User: How can a binder cover exposed hydrophobic side chains while also satisfying the charges and backbone groups around them? That is the problem at this site on a bacterial spermatogenesis-associated protein 20-like TRX domain-containing protein.

Target: MTNRLAKSQSLYLRKHAENPVDWWPWSEEALETARREDKPIFLSIGYSSCHWCTVMEGEAFSDEKIAQYLNEKFLPIKVDREERPDVDSIYMQALQMLTGQGGWPLNIFLTPDDLTPFVGGTYFPVEPRYGRPGFLEVLQKIRGFYDIEKINLTT

Starting 92-residue minibinder: SEPIFLAIAAMFPRNARRIYRIAEKYGVSLMEVRRVMEKHAEEDPEAAKFVEEASKFMMEGSTDKEIAKRLMRMGRKFLEVVDKKVKELKEQ

In silico complex, binder last:
Amino acid sequence: MTNRLAKSQSLYLRKHAENPVDWWPWSEEALETARREDKPIFLSIGYSSCHWCTVMEGEAFSDEKIAQYLNEKFLPIKVDREERPDVDSIYMQALQMLTGQGGWPLNIFLTPDDLTPFVGGTYFPVEPRYGRPGFLEVLQKIRGFYDIEKINLTT
Amino acid sequence: SEPIFLAIAAMFPRNARRIYRIAEKYGVSLMEVRRVMEKHAEEDPEAAKFVEEASKFMMEGSTDKEIAKRLMRMGRKFLEVVDKKVKELKEQ
């Protein structure tokens, strides 16, 4: 099964076209869909020769359980930094503030209404390793915080 | 370094928005705001306690709503102090 990246001119994006993650390109349609469905955005930025981008593509982004949860609870957007250096630059500054370090893959979670970055990281393992939680657990926690904030905003 | 950051940003988008608003309001970089947050956590026992409690909450996988609400309030107070400290540095 392929996702929307199959039509991309980017070699990096086409690598992800057969991921079980239903990736969107960065587009007004993607952003509007996230707003309409009230889904936090999972923005992932990388490039073709990035080693850790390739590792994550083959591990977390190919994991069926992770992909099912991402597709259901988030709007996943994939960006090639070589196509969109403007998008890369903006969210690299946010990643550096959020984590103290920069790098790729640049993974960041945004609010759908105003694109506020609130969680960031580079590499997320499938299984817990080196004192880091597995990516599915991370996603569940982030969505949980998002949902708690929504409950508190009713009125 | 890592606990303070994760706790504030991962808990509620409102607190993340406060961080970006501080940078915008005083014309300072996001990294300058981060440095002020880190220094506050090092110097103030109440700020250090917030960071420790928020980190524990994140690591335990809990979504207890009353704990989350308390941490949101503590995070807001933390960032109110950070706002004041950034203002003071800008005015030097």

Expert: The binder's helices lie across target M97, F118 and F145, while binder R17 pairs with target D113 and D114. All structures and binding effects here are predictions, not experimental findings. Each step edits the parent, meaning the best binder so far.

User: Does F5L+L30F help or hurt?

Expert: It hurts predicted binding badly. Binder F30 touches target Q93 and M97 as leucine does, but L5 loses the ring's contact with target T99. Either edit could be responsible.

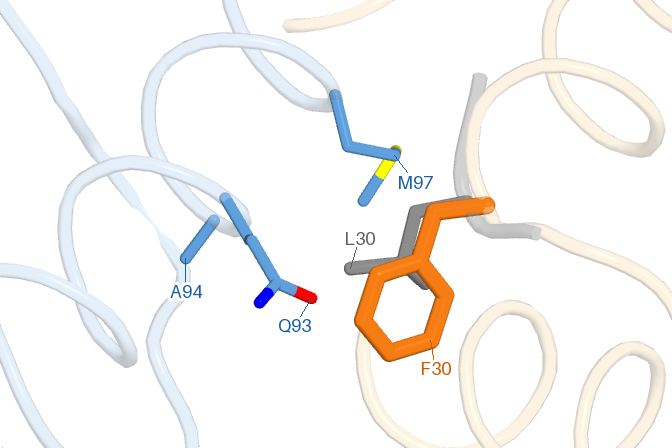
L30F beside target Q93 and M97, with the old side chain gray, the new one orange and target residues blue. Dashes in these pictures mark polar contacts in a single prediction; a bond that most other predictions lack is treated as absent in the text.

User: Weaker or stronger with M58K+K65R?

Expert: Predicted weaker. Binder K58 keeps a backbone hydrogen bond to target K141 but stops packing against it, perhaps because like charges repel. Binder position 65 stays peripheral.

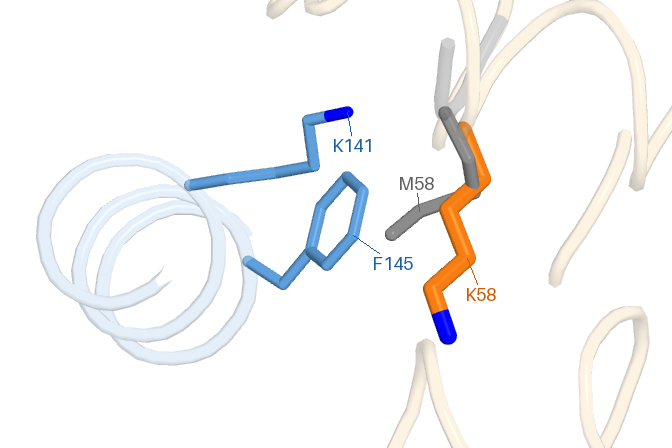
M58K beside target K141 and F145.

User: Is A9S+P13A tolerated without loss of affinity?

Expert: No, predicted affinity falls sharply. In the parent, A9 has no stable contact and P13 rests against target T111, F118 and E149. The variant cannot be placed reliably, so the cause is unclear.

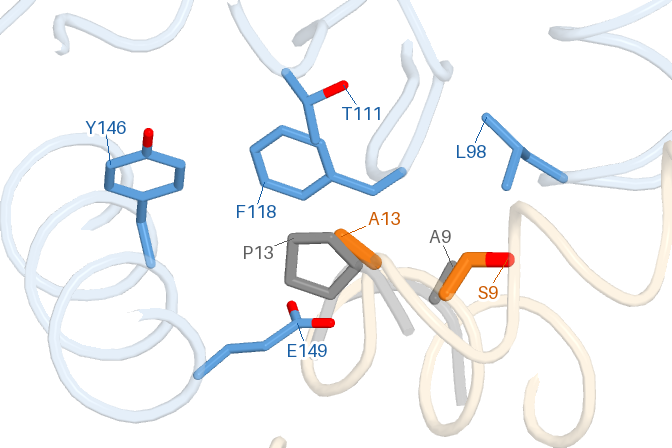
A9S+P13A near target L98, T111, F118 and E149.

User: How would you classify A10D+M11F?

Expert: As affinity-reducing, in the prediction. Binder F11 keeps methionine's contact with target F145 and adds V119, K141 and I142. However, binder D10 brings a charge near hydrophobic target L98 and F118, which may outweigh that packing.

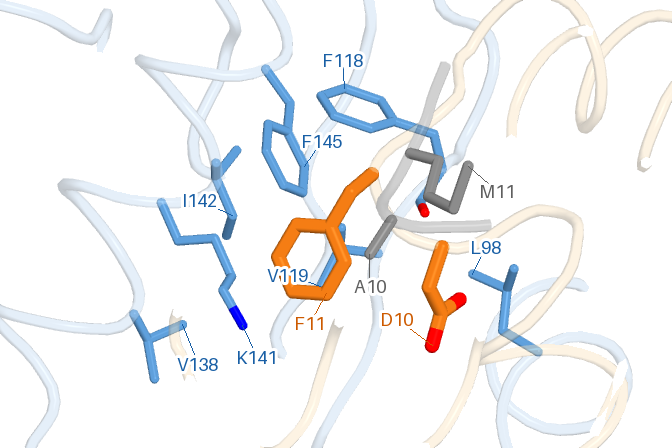
A10D+M11F near target L98, F118, V119 and F145.

User: Does A16G help or hurt?

Expert: It hurts modelled binding greatly. Removing alanine's methyl group ends its packing on target F118, and glycine may also loosen the binder's second helix.

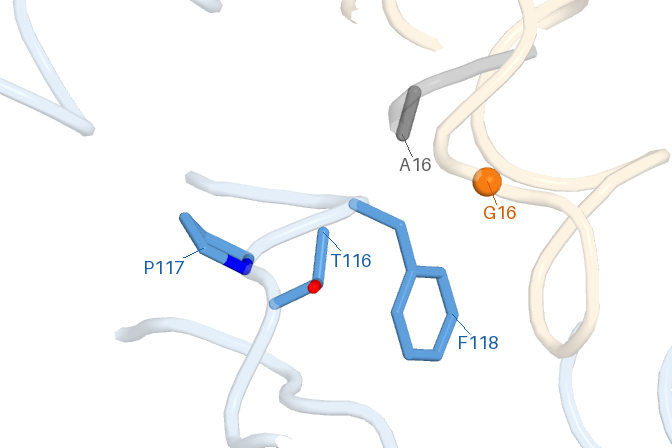
A16G beside target F118.

User: Is the binder weaker or stronger with R14K?

Expert: Neither, as computed. Both residues make a backbone hydrogen bond to target E149, while packing moves from target L153 to E149. The starting design remains the parent.

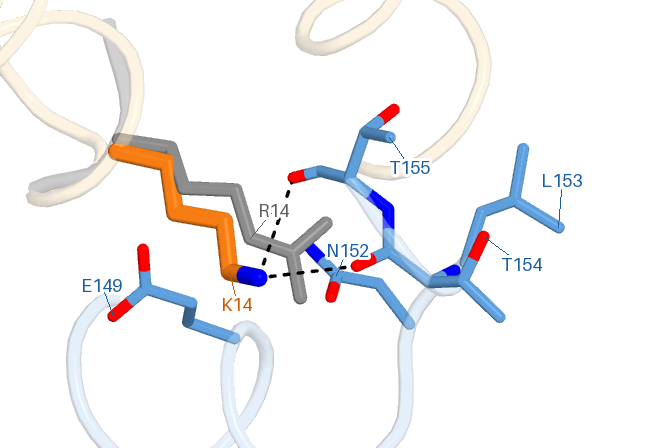
R14K near target E149 and L153.

User: Is A9Q+F12G tolerated?

Expert: Yes, and predicted affinity even improves, so both edits carry forward. Where alanine has no stable contact, binder Q9 hydrogen-bonds to the backbone of target L98 and G120 and packs against L98 and V119. Binder position 12 only grazes the target before and after. Glutamine's amide plausibly helps, but the binder also shifts, and neither edit is tested alone.

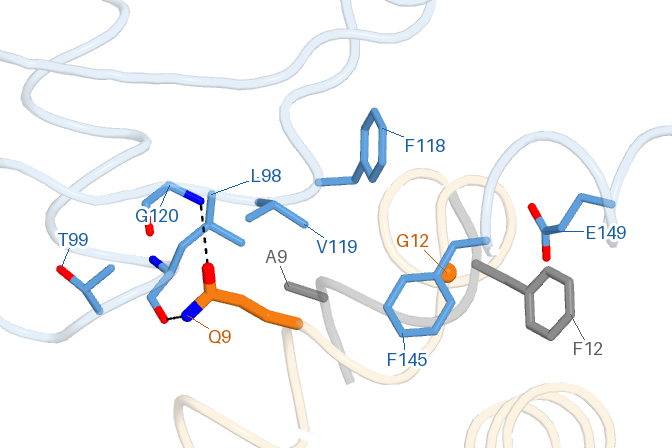
A9Q+F12G near target L98, V119, G120 and E149.

User: Is P13I affinity-enhancing, affinity-reducing or neutral?

Expert: Affinity-reducing, by prediction. Isoleucine keeps target F118 but trades F145 for T111, and binder Q9 stops packing on target L98. The branched side chain may unsettle the fit.

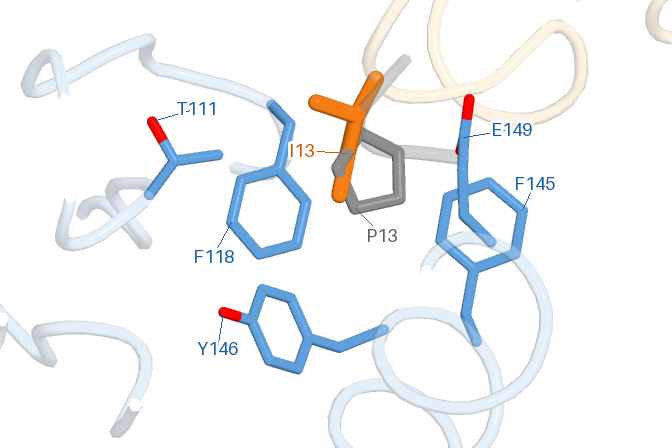
P13I beside target T111, F118 and F145.

User: Does N15D+A16L help or hurt?

Expert: It hurts predicted binding severely. Binder position 15 loses a marginal touch on target E149. Binder L16 reaches target L98 as well as F118, but binder Q9 loses its packing and its bond to target G120, suggesting crowding.

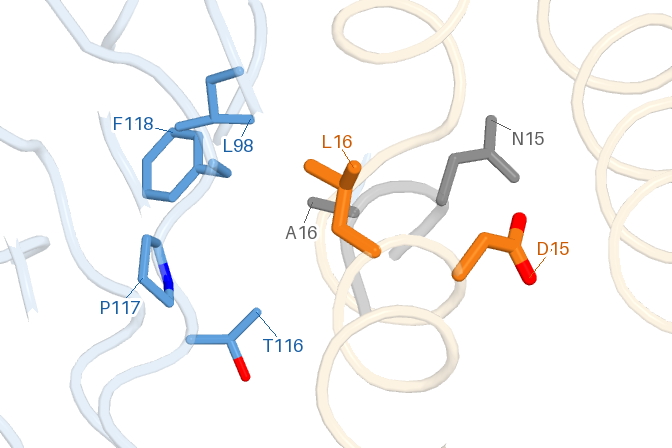
N15D+A16L near target L98 and F118.

User: Weaker or stronger with Q9Y+R34M?

Expert: Much weaker, as modelled. Binder Y9 retains the hydrogen bond to target G120 but not L98. Binder M34 lies against target M97 and cannot replace arginine's bond to the target Q96 backbone. Both polar losses may matter.

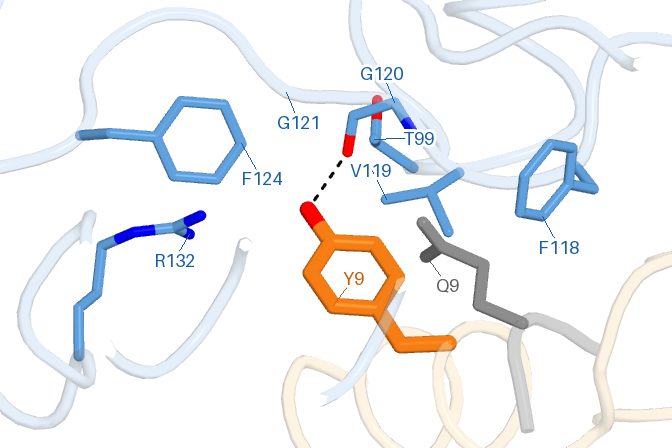
Q9Y beside target V119 and G120.

User: Is T63Y tolerated?

Expert: Yes, with predicted affinity about unchanged. This binder loop position still touches target K141, and tyrosine adds packing and a hydrogen bond at target G144. The extra contacts bring no evident gain, so the parent stays.

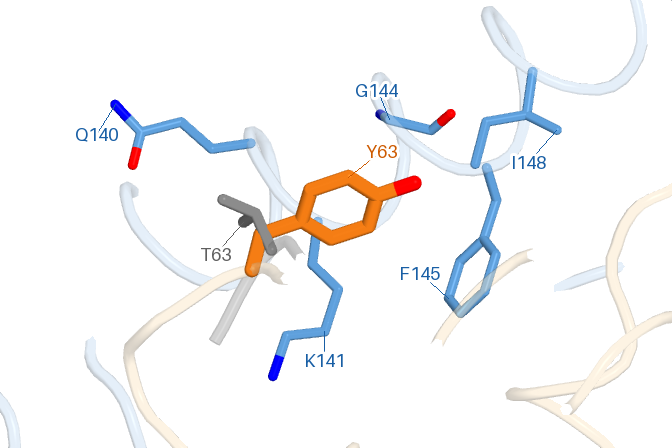
T63Y beside target K141 and G144.

User: How does Q9F+M11I classify?

Expert: Predicted to be affinity-reducing. Binder F9 still meets target V119, but its ring cannot make glutamine's hydrogen bonds to target L98 and G120, a likely cost. Binder position 11 only brushes target E149 either way.

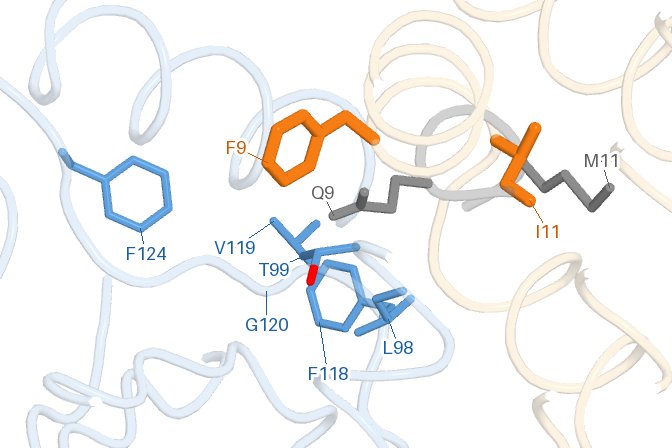
Q9F+M11I near target L98, V119 and G120.

User: Does M72A help or hurt?

Expert: Neither, in the prediction, and it is not kept. Alanine gives up methionine's packing on target F145, I148 and E149, so these contacts from the fifth helix seem dispensable.

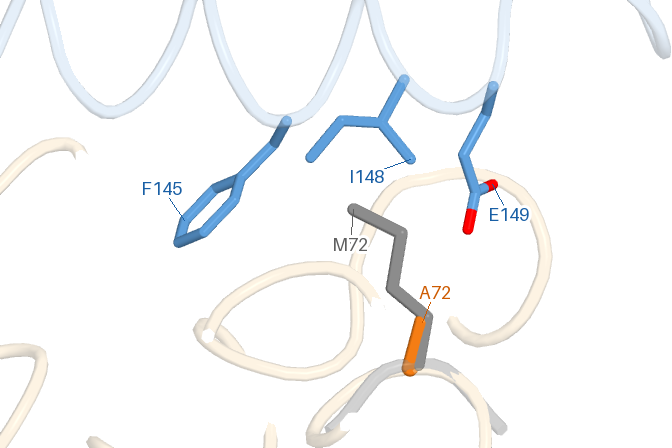
M72A near target F145, I148 and E149.

User: Is binding weaker or stronger with F5L+Q9L?

Expert: Predicted far weaker. Binder L5 keeps target L98 and T99 but loses G100. Binder L9 packs against target V119 and I142 without glutamine's hydrogen bonds, possibly leaving target backbone groups covered but unpaired. The two effects cannot be separated.

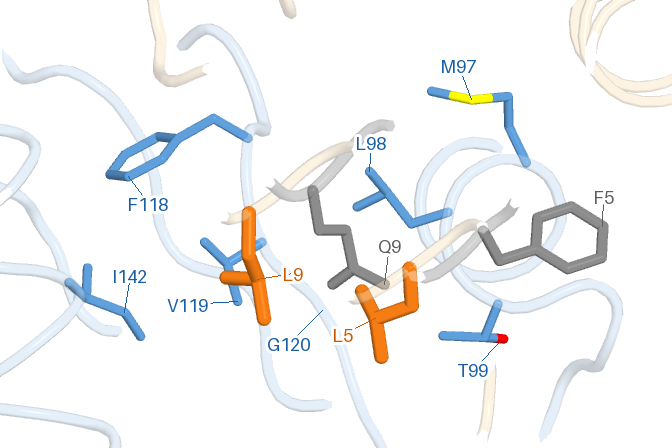
F5L+Q9L near target L98, T99, V119 and I142.

User: Can the binder take A10S+P13A without losing affinity?

Expert: Yes, computed affinity holds about level, and the parent stays. Binder position 10 still skims target F145. Binder A13 packs less widely than proline but keeps target F118 and adds a backbone hydrogen bond to E149. The earlier loss with A9S+P13A may therefore reflect A9S or the different parent.

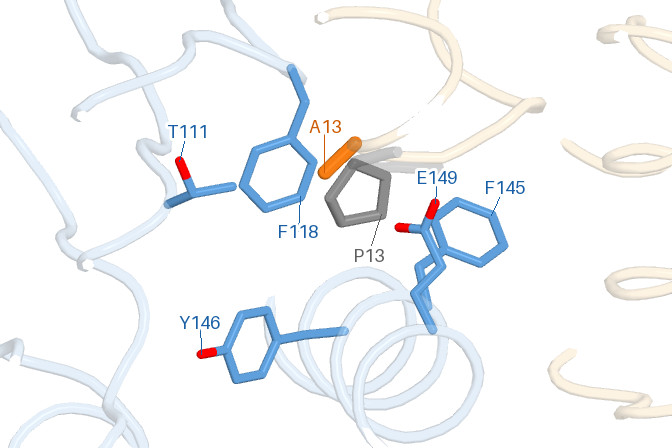
P13A beside target F118 and E149.

User: Which class does A16R fall into?

Expert: Affinity-reducing, as modelled. Arginine keeps target F118, reaches F145 and forms a salt bridge with E149. But the binder shifts, its F5 leaving target T99 and G100 and its Q9 losing the bond to target L98. The bulk seems to cost more than the charge pair returns.

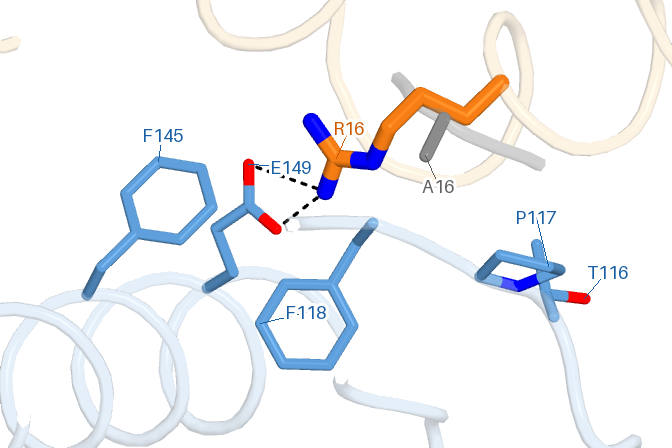
A16R beside target F118, F145 and E149.

User: Does F5S help or hurt?

Expert: It helps predicted binding and joins the parent. The ring's packing across target L98, T99 and G100 gives way to serine touching T99 and hydrogen-bonding to its backbone. Binder Y20 also gains a bond to the target P117 backbone, although binder R34 loses its bond to target Q96. A small polar residue may let the helices settle better.

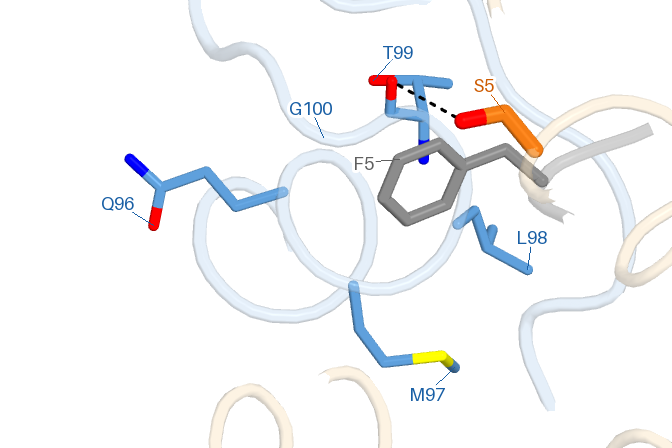
F5S beside target L98, T99 and G100.

User: Weaker or stronger with E60P?

Expert: Neither, by prediction, so it is not kept. This binder loop position swaps a backbone hydrogen bond to target K141 for packing on target P133. Binder M59 and G61 gain backbone bonds to target K141 and E137 respectively, perhaps compensating.

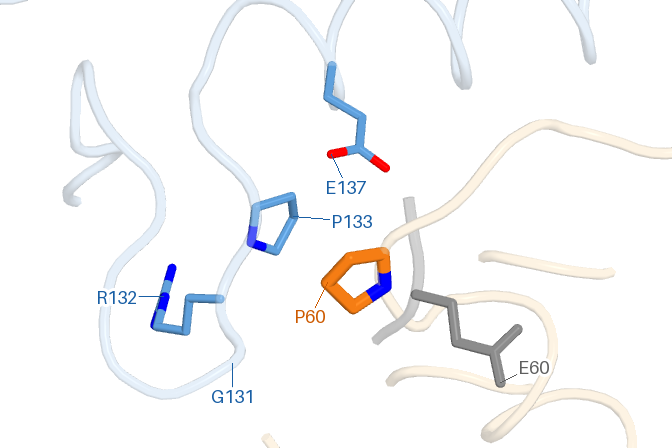
E60P near target P133 and E137.

User: Which design is best overall?

Expert: The one carrying F5S+A9Q+F12G, which is predicted to bind far better than the start, with a confidently modelled interface.

Final sequence: SEPISLAIQAMGPRNARRIYRIAEKYGVSLMEVRRVMEKHAEEDPEAAKFVEEASKFMMEGSTDKEIAKRLMRMGRKFLEVVDKKVKELKEQ

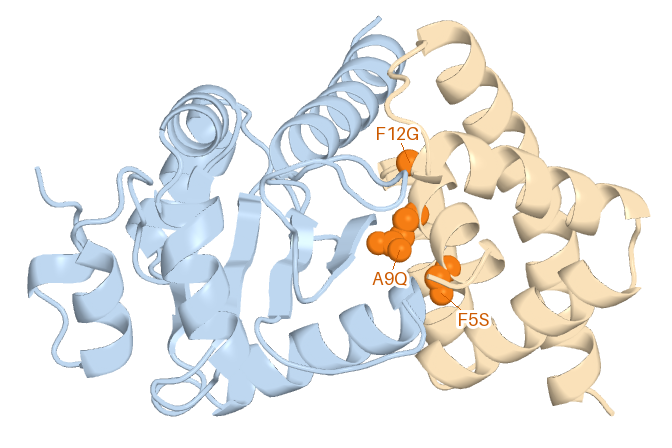
The final complex, with the target pale blue, the binder pale orange and F5S+A9Q+F12G as orange spheres.

User: What does this target want from a binder?

Expert: The predictions favor polar side chains on the first helix that reach the target's backbone: serine at binder position 5 for target T99, and glutamine at 9 for target L98 and G120. Against target F118 they favor compact residues, with alanine at binder position 16 and proline or alanine at 13.

Around these, binder R17 pairs with target D113 and D114, binder Y20, L30 and R34 surround target M97, and binder F57 and M58 cover target F145, though none of these positions is varied alone.

The predictions argue against glycine or bulk at binder position 16 and isoleucine at 13. On the weaker evidence of paired edits, they also disfavor aromatics or leucine at 9, leucine at 5, and new charges at 10 or 58. Added contact appears to be worth little when it displaces hydrogen bonds to the target's backbone.